# Substitutions in a nanobody against a Cellvibrio DUF4274 protein

The target was a DUF4274 domain-containing protein from Cellvibrio, possibly a single domain of it.

Target sequence: MAKFRVSFWRKWFIKRHFFQWSLYKPEGFMPNKKLFLKLKHPAELHYLSEIYNWDDGSTVLEWVLESNLCSKATANLLFWRAAPDWYLKFDPNDLESCPVINRDGFRVIQKVLKKYKDNNFSEFQIEFDPAKEIEEITSKDRKWEVPNEMYEKLSGLKVV

Starting nanobody, numbered sequentially along the chain: EVQLVESGGGLVQAGGSLGLSCSASGLIFRRYDMGWYRQAPGKQREFVARIFRGGLTDYADTVKGRFTISRDNAKNTVYLQMNSLKPEDTAVYYCSSHRYPMYEYWGQGTLVTVSS

Folding the sequences together gives this model.
Amino acid sequence: MAKFRVSFWRKWFIKRHFFQWSLYKPEGFMPNKKLFLKLKHPAELHYLSEIYNWDDGSTVLEWVLESNLCSKATANLLFWRAAPDWYLKFDPNDLESCPVINRDGFRVIQKVLKKYKDNNFSEFQIEFDPAKEIEEITSKDRKWEVPNEMYEKLSGLKVV
Amino acid sequence: EVQLVESGGGLVQAGGSLGLSCSASGLIFRRYDMGWYRQAPGKQREFVARIFRGGLTDYADTVKGRFTISRDNAKNTVYLQMNSLKPEDTAVYYCSSHRYPMYEYWGQGTLVTVSS
């Protein structure tokens, strides 16, 4: 399997600035977009997305999804990590029906779906197999359906 | 049904070492962050260590440098290696699993007693 390696120093930079800061930060600490914009390669956004602590809210992930460096694999990873089965019971046009602490996941889902509709992805192809991230869709009270394109296996380089 | 089963607790002298294990079933283990918490008699449950699904780790200041959390996704198991144990480490140790936005799952706990 062909691979793309994120260097030790780039992983260190990502971990230092975007991982676990919710546990050790002063109250009111916000993620630093200037430091986010120093991520210059799609594989770096993918690595950040793989390690991200979802308890830190959606702001950094929204920056990933807004970036022209975001690959389709990264967006698809974030879609499935948002646990869409859990959100199928909420109306996508009524965010307030979703508990406040969980709304960040729905915002990520909405941004992924918009990015797929706009087809505004980096041309750098990262491999991704959704089957490895999907839990079975079991929700019976559904307000929406997962689009078929979210199930498609994506070819590309394995980010390591 | 999700089950977390802790093992490896026991009595150990101060300065000694003990390894805890937690076996998980009923969930896709690689997708969950795993953690250890502890509760001493008469105290609130406190965070000890966490290992995220991506492999990154986080520790309470009181155990940093003495305890090591690790995971084996092939065995659906998280470990806590406890070294340089102190009487203050005496507690029931609980395994937890977490995946946003879902709620946490907890084990039944395993008792660690550190004698002076």
């Amino acid at each position: 399997m062909a691979k793309f390696r994120v260097s030790f120093w780039r992983k260190w930079f990502i971990k230092r600035h975007f991982f676990q800061w919710s546990l050790y930060k002063p109250e009111g600490f916000m993620p630093n977009k200037k430091l986010f914009l120093k991520l210059k390669h799609p594989a770096e956004l993918h690595y950040l997305s793989e390690i991200y602590n979802w308890d830190d809210g959606s702001t950094v992930l929204e920056w990933v999804l807004e970036s022209n460096l975001c690959s389709k694999a990264t967006a698809n990873l974030l879609f499935w990590r948002a646990a869409p089965d859990w959100y199928l019971k909420f109306d996508p046009n009524d965010l307030e029906s979703c508990p406040v602490i969980n709304r960040d996941g729905f915002r990520v889902i909405q941004k992924v779906l918009k990015k797929y509709k706009d087809n505004n992805f980096s041309e750098f192809q990262i491999e991704f197999d959704p089957a490895k991230e999907i839990e079975e869709i079991t929700s019976k009270d559904r307000k929406w359906e997962v689009p078929n394109e979210m199930y498609e296996k994506l070819s590309g380089l394995k980010v390591v | 049904e999700v089950q977390l089963v802790e093992s490896g607790g026991g009595l150990v002298q101060a300065g000694g070492s003990l390894g805890l294990s937690c076996s998980a079933s009923g969930l896709i283990f690689r997708r969950y962050d795993m953690g250890w918490y502890r509760q001493a008699p008469g105290k609130q449950r406190e965070f000890v260590a966490r290992i995220f699904r991506g492999g990154l780790t986080d520790y309470a200041d009181t155990v940093k440098g003495r305890f090591t959390i690790s995971r084996d996704n092939a065995k659906n198991t998280v470990y806590l290696q406890m070294n340089s144990l102190k009487p203050e480490d005496t507690a029931v140790y609980y395994c937890s699993s977490h995946r946003y936005p879902m709620y946490e799952y907890w084990g039944q706990g395993t008792l660690v007693t550190v004698s002076s």

All structures and effects described here were computed, and none was confirmed by experiment.

## M102L

The M102L substitution in CDR3 decreased predicted affinity. The nanobody's Met102 had rested against Trp86 in a target helix, whereas the mutant could not be placed on the target with confidence. Leucine is also hydrophobic, but its branched end may have fitted the indole ring less well than the flexible methionine chain did.

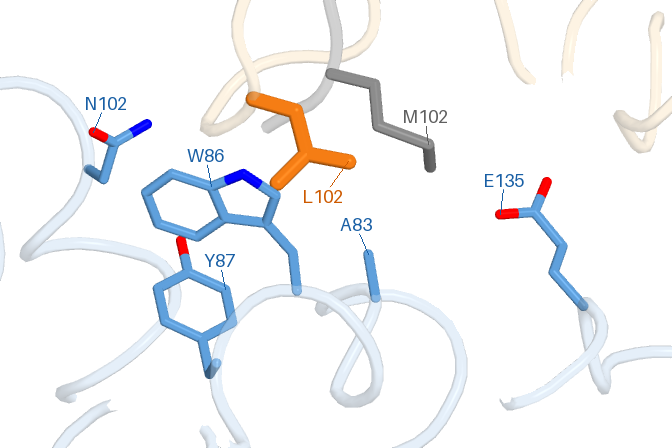
M102L near target Trp86, Tyr87 and Asn102, with the old side chain in gray, the new one in orange and target residues in blue. Only one of the repeated predictions is pictured each time, with dashes for its possible hydrogen bonds; only those that persist from model to model count as bonds in the text.

## Y59V+Y100F

The Y59V+Y100F mutant was predicted to bind worse and had no reliable bound structure. In the parent, Tyr59 of CDR2 made no consistent contact, while Tyr100 of CDR3 lay against target Trp54, Asn102 and Gly105 and hydrogen-bonded to the backbone of the latter two. Phenylalanine keeps the ring but has no polar group, a plausible cost here, although the two substitutions were not separated.

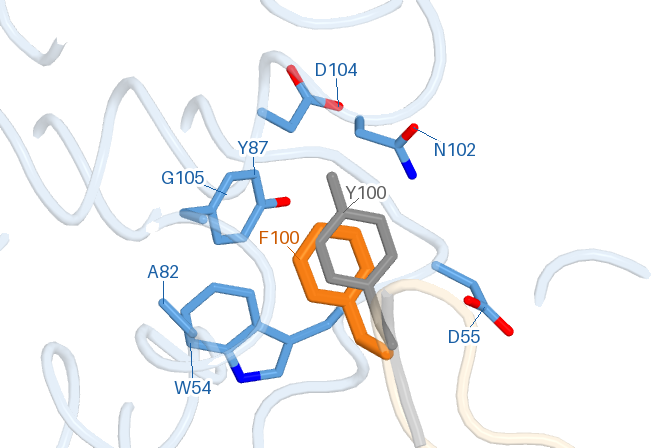
Y100F among target Trp54, Asn102 and Gly105.

## Y32K

Predicted binding was weaker with Y32K in CDR1. The parent's Tyr32 formed a hydrogen bond to Glu135 in a target loop. Lysine might have paired with that carboxylate, yet no dependable binding mode emerged. Opposite charge was apparently no replacement for a polar group held on a rigid ring.

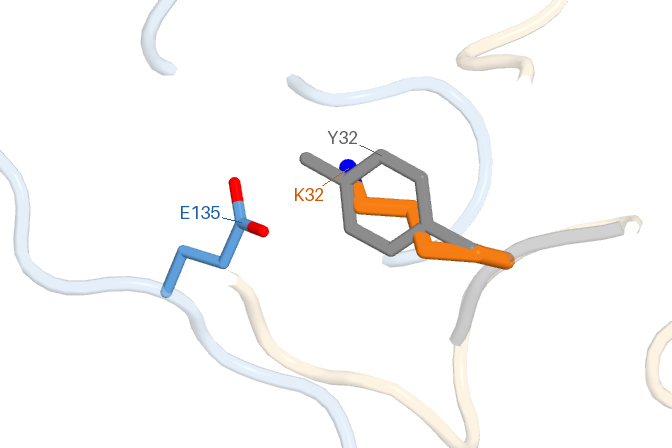
Y32K beside target Glu135, with the mutant overlaid on the parent's pose.

## Y32S

With Y32S, predicted affinity decreased, and the mutant's placement was uncertain. Serine retains a hydroxyl but holds it close to the backbone, probably too far from target Glu135 to reproduce the tyrosine's hydrogen bond.

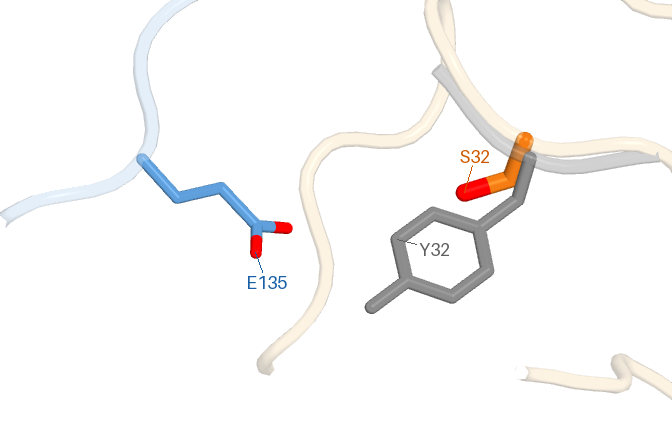
Y32S and target Glu135, with the mutant superimposed on the parent's pose.

## R30F+M102Y

Combining R30F in CDR1 with M102Y in CDR3 gave weaker predicted binding. The nanobody's Arg30 had only grazed target Lys132, and its Met102 had leaned on target Trp86. Without a trustworthy model of the mutant complex, the loss could not be traced to either new aromatic ring.

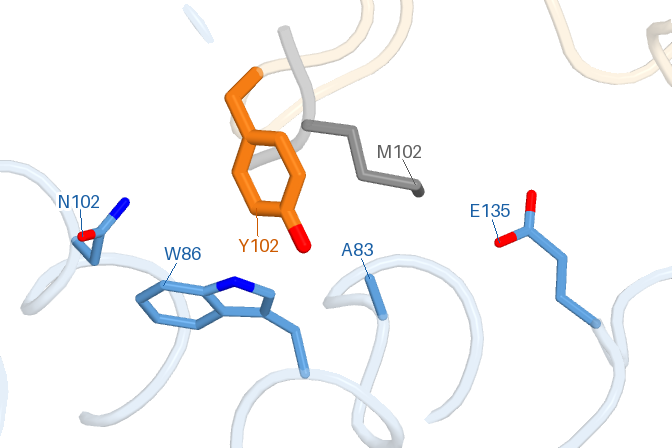
M102Y near target Ala83, Trp86 and Asn102.

## R31L

R31L in CDR1 produced a large increase in predicted affinity. Arg31 had hydrogen-bonded to the backbone of target Lys132 and lain against target Glu133. Leucine gave up the hydrogen bond but packed against both Glu133 and Glu135. Glutamate has methylene groups beneath its charged tip, so even an acidic surface can accommodate a nonpolar neighbor.

Elsewhere, the nanobody's Arg53 gained a salt bridge to Glu133 and its Tyr100 reached target Ala82, while its Pro101 left target Ala83. The benefit may thus have come from both local packing and a resettling of the interface. This mutant became the parent.

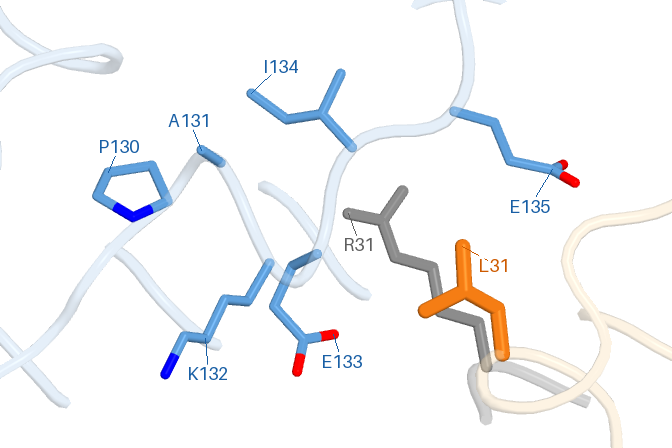
R31L against the target segment that includes Lys132, Glu133 and Glu135.

## Y103L

The Y103L mutant, altered in CDR3, was predicted to bind worse than its parent. Tyr103 had lightly touched target Ala83, Asp85 and Trp86, whereas leucine only brushed Glu135. Within the same loop, Arg99 and Tyr100 gained hydrogen bonds to the target backbone, but Tyr100 lost target Ala82. The salt bridge from the nanobody's Arg53 also disappeared. Despite its light contacts, the tyrosine may have helped seat CDR3.

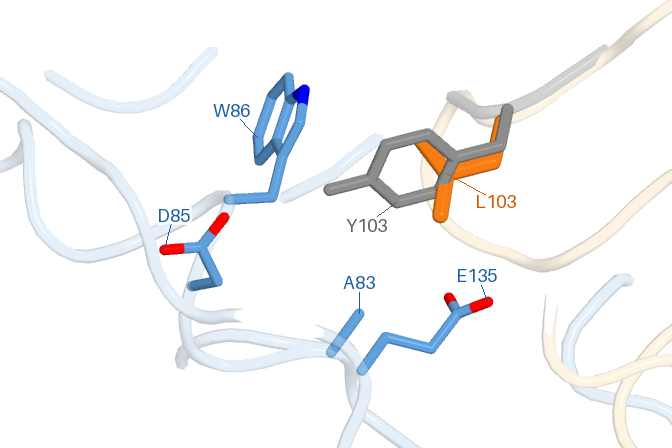
Y103L with target Ala83, Asp85, Trp86 and Glu135.

## R50K

Exchanging one positive side chain for another in CDR2, R50K, decreased predicted affinity. Arg50 had skimmed target Trp21, Leu23 and Asp55, and lysine made similarly faint contact with Asn53 and Asp55. The nanobody again lost the Arg53 salt bridge and the packing of Tyr100 on target Ala82. Arginine's longer reach and broad guanidinium group may have mattered, but the local contacts offered little explanation.

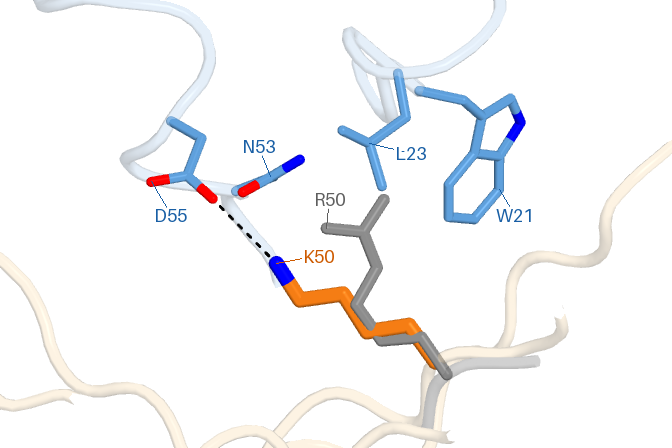
R50K near target Trp21, Leu23, Asn53 and Asp55.

## F52L

Predicted binding became weaker when F52L was introduced into CDR2. Phe52 had nestled against target Phe19, Trp21 and Asn53, while leucine made only glancing contact with Gln20, Leu23 and Asn53. The nanobody's Leu56 also came away from target Lys15, and its Leu31 from target Glu135. A broad, flat ring probably matched this aromatic patch better than a smaller aliphatic group. The parent was kept.

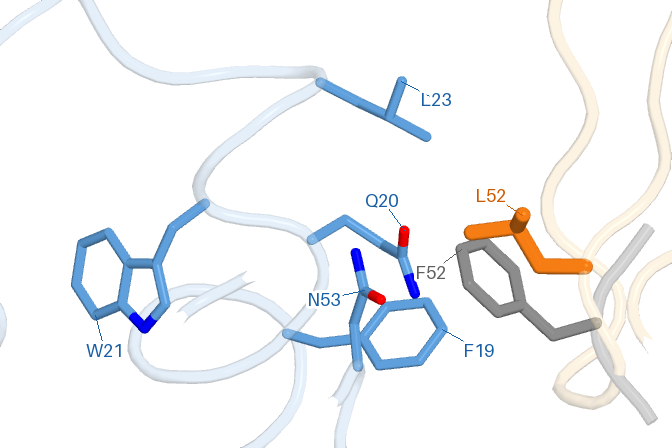
F52L at the target patch containing Phe19, Gln20, Trp21 and Asn53.

## R30Y

R30Y in CDR1 led to a decrease in predicted affinity. In this parent, Arg30 hydrogen-bonded to the backbone of target Lys132. Tyrosine preserved that bond and added one to target Glu133. However, the nanobody's Leu31 shifted from Glu135 toward target Arg81, its Arg53 lost contact with Arg81 and Glu133, and its Asp33 came close to the like-charged target Asp55. These rearrangements may have outweighed the local gain.

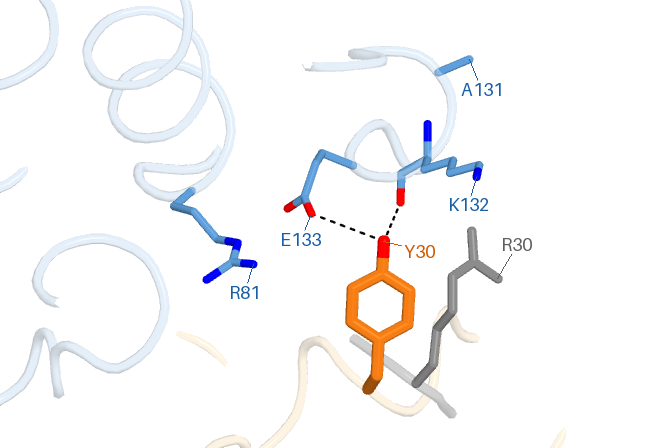
R30Y beside target Arg81, Lys132 and Glu133.

## R53G

Predicted affinity was essentially unchanged by R53G in CDR2. Arg53 had a mixed environment, forming a salt bridge with target Glu133 while lying against the positively charged target Arg81. Glycine made no lasting contact, and the nanobody's Arg30 took over both the salt bridge and the proximity to Arg81. This exchange may have buffered the loss. It also showed that the Arg53 salt bridge was dispensable in at least one setting. The parent retained arginine.

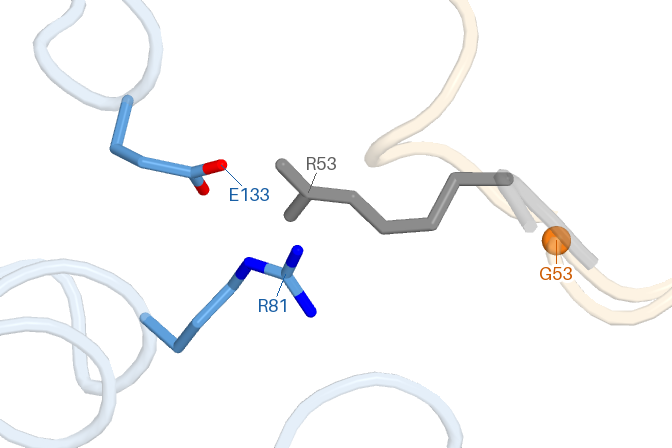
R53G near target Arg81 and Glu133.

## G54S

The G54S mutant was predicted to bind better. Gly54 in CDR2 had made no regular contact, but serine packed against Ile51 in a target helix. No other contacts changed, and serine formed no hydrogen bond to the target, so the gain probably came from filling a small gap. G54S joined R31L in the parent.

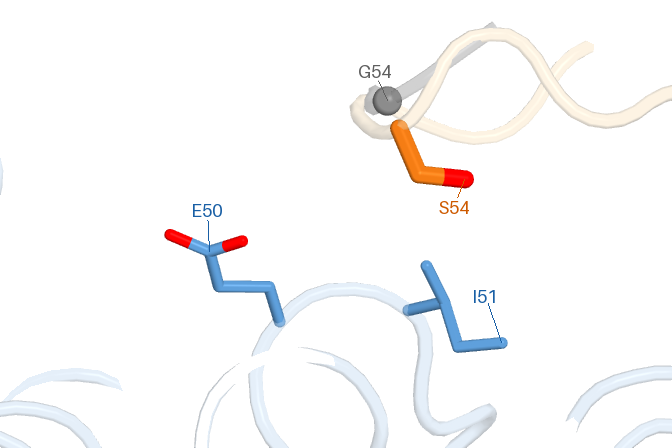
G54S next to target Glu50 and Ile51.

## Y59Q

Y59Q in CDR2 left predicted binding about the same. Neither tyrosine nor glutamine consistently touched the target, in keeping with a position outside the interface. The substitution was not carried forward. Its neutrality hinted that Y100F had been responsible for the earlier Y59V+Y100F result, although valine could have had an effect of its own.

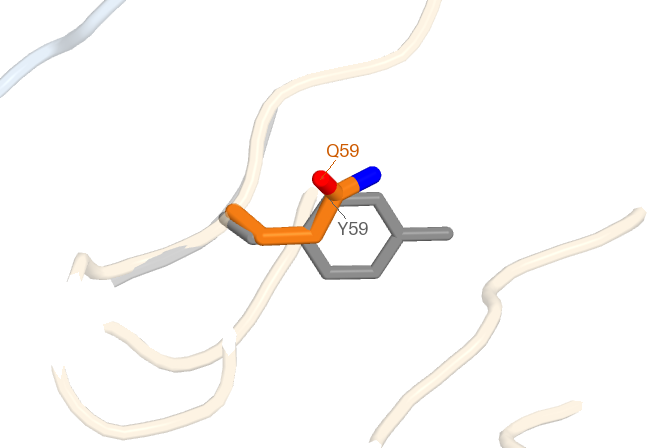
Y59Q, with no target residue near enough to be drawn.

## R53S

For R53S, predicted binding was weaker. Serine lost the arginine's contacts with target Arg81 and Glu133, and the nanobody's Arg30 again stepped in. This time Arg30 also gave up its packing on target Lys132, and the nanobody's Arg50 lost a salt bridge to target Asp55. Its Leu31 left target Glu135, as it had with R53G. The contacts did not clearly explain why glycine was tolerated and serine was not, and the comparison was imperfect because the parent now carried Ser54.

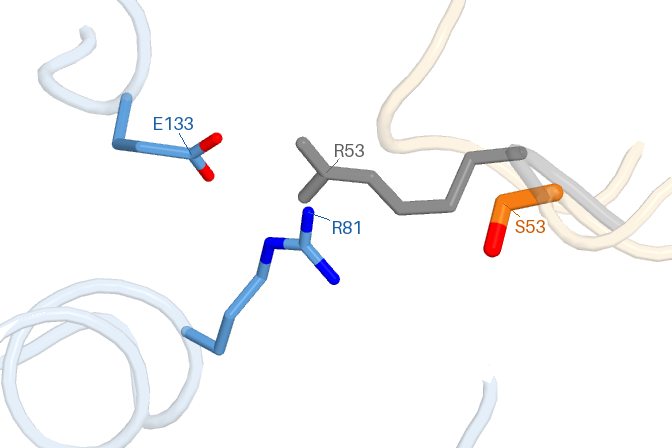
R53S with target Arg81 and Glu133.

## Y100W+M102V

Predicted affinity increased with the CDR3 pair Y100W+M102V. Tyr100 had packed against target Trp54, Ala82 and Gly105, with hydrogen bonds to Tyr87 and the Gly105 backbone. Tryptophan kept that packing and the bond to Tyr87, gave up the backbone bond, and spread onto target Asn102 and Asp104. At nanobody position 102, valine stayed against target Trp86 but lacked methionine's contact with target Asn102. In CDR2, Phe52 and Asp58 gained contacts with target Gln20, while Arg50 lost its salt bridge to Asp55.

The larger indole, which can still donate a hydrogen bond, may have filled the site more completely, with the compact valine leaving it room. Neither substitution was tested alone, so the credit belonged to the pair. Both entered the parent.

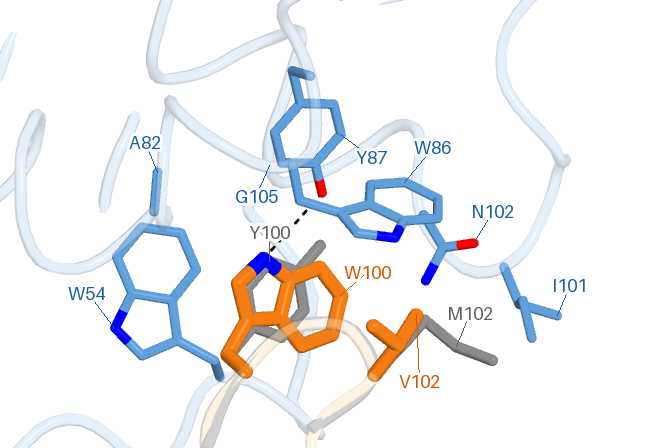
Y100W+M102V among target Trp54, Ala82, Trp86, Tyr87, Asn102 and Gly105.

## Y32P+R50N

The Y32P+R50N mutant was predicted to bind far worse, and no convincing complex was obtained. In the parent, Tyr32 both packed against and hydrogen-bonded to target Glu135, while Arg50 hydrogen-bonded to target Gln20. Proline cannot supply the tyrosine's bond and may have distorted CDR1, and asparagine has much less reach than arginine. Either or both could have caused the loss.

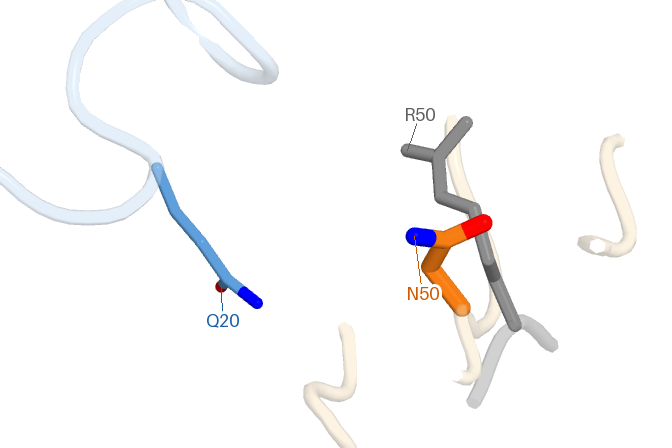
R50N near target Gln20.

## Y32G

Y32G caused a large decrease in predicted affinity. Glycine kept neither the packing nor the hydrogen bond that Tyr32 had made with target Glu135. The backbone of the nanobody's Ile28 also lost its bond to Glu135, and Trp100 lost its contacts with target Ala82 and Tyr87. New interactions, including a salt bridge from the nanobody's Arg50 to target Asp55, did not compensate. As with the earlier replacements, the result suggested that Tyr32 helped position the whole binding surface. The parent was retained.

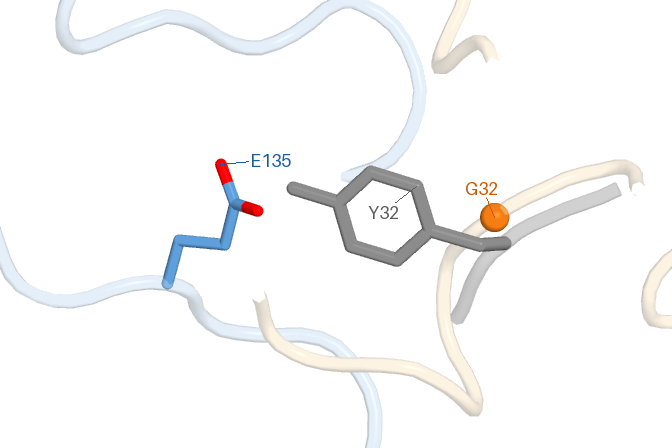
Y32G opposite target Glu135.

## The resulting nanobody

The best design was R31L+G54S+Y100W+M102V. Its interface was modelled with confidence, and it was predicted to bind far better than the starting nanobody.

Final sequence: EVQLVESGGGLVQAGGSLGLSCSASGLIFRLYDMGWYRQAPGKQREFVARIFRSGLTDYADTVKGRFTISRDNAKNTVYLQMNSLKPEDTAVYYCSSHRWPVYEYWGQGTLVTVSS

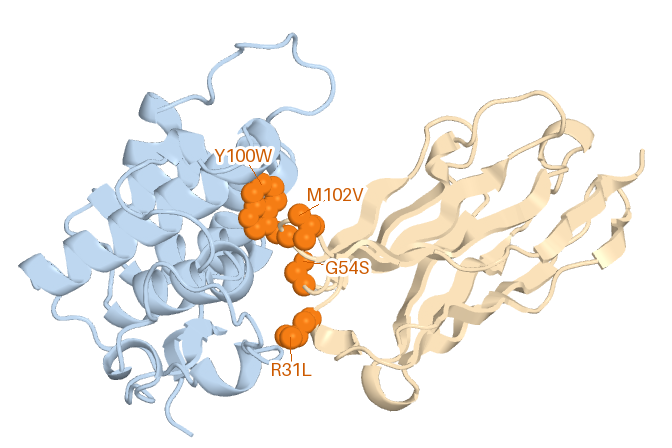
The whole final complex, with the target in pale blue, the nanobody in pale orange and the side chains that differ from the start as orange spheres.

## What the target favors

At the acidic patch formed by target Glu133 and Glu135, the predictions favored shape as well as charge. Nanobody position 31 preferred nonpolar leucine to arginine, and position 32 needed the ring and hydroxyl of tyrosine. The nanobody's Ile28 and Arg99 completed the contacts around Glu135, the latter through a salt bridge.

Against the helical surface bearing target Trp54, Trp86, Tyr87 and Asn102, the predictions favored a large aromatic side chain capable of hydrogen bonding at nanobody position 100. Tryptophan paired with valine at 102 did best, alongside the original Pro101 and Tyr103. In CDR2, the favored residues were phenylalanine at 52 against target Phe19, serine at 54 against target Ile51 and arginine at 50 near target Gln20.

The predictions argued against replacing the nanobody's Tyr32, exchanging Phe52 or Tyr103 for leucine, or placing tyrosine at 30 or serine at 53. Even the conservative R50K and M102L substitutions weakened predicted binding, so chemical similarity alone was a poor guide to what this surface would accept.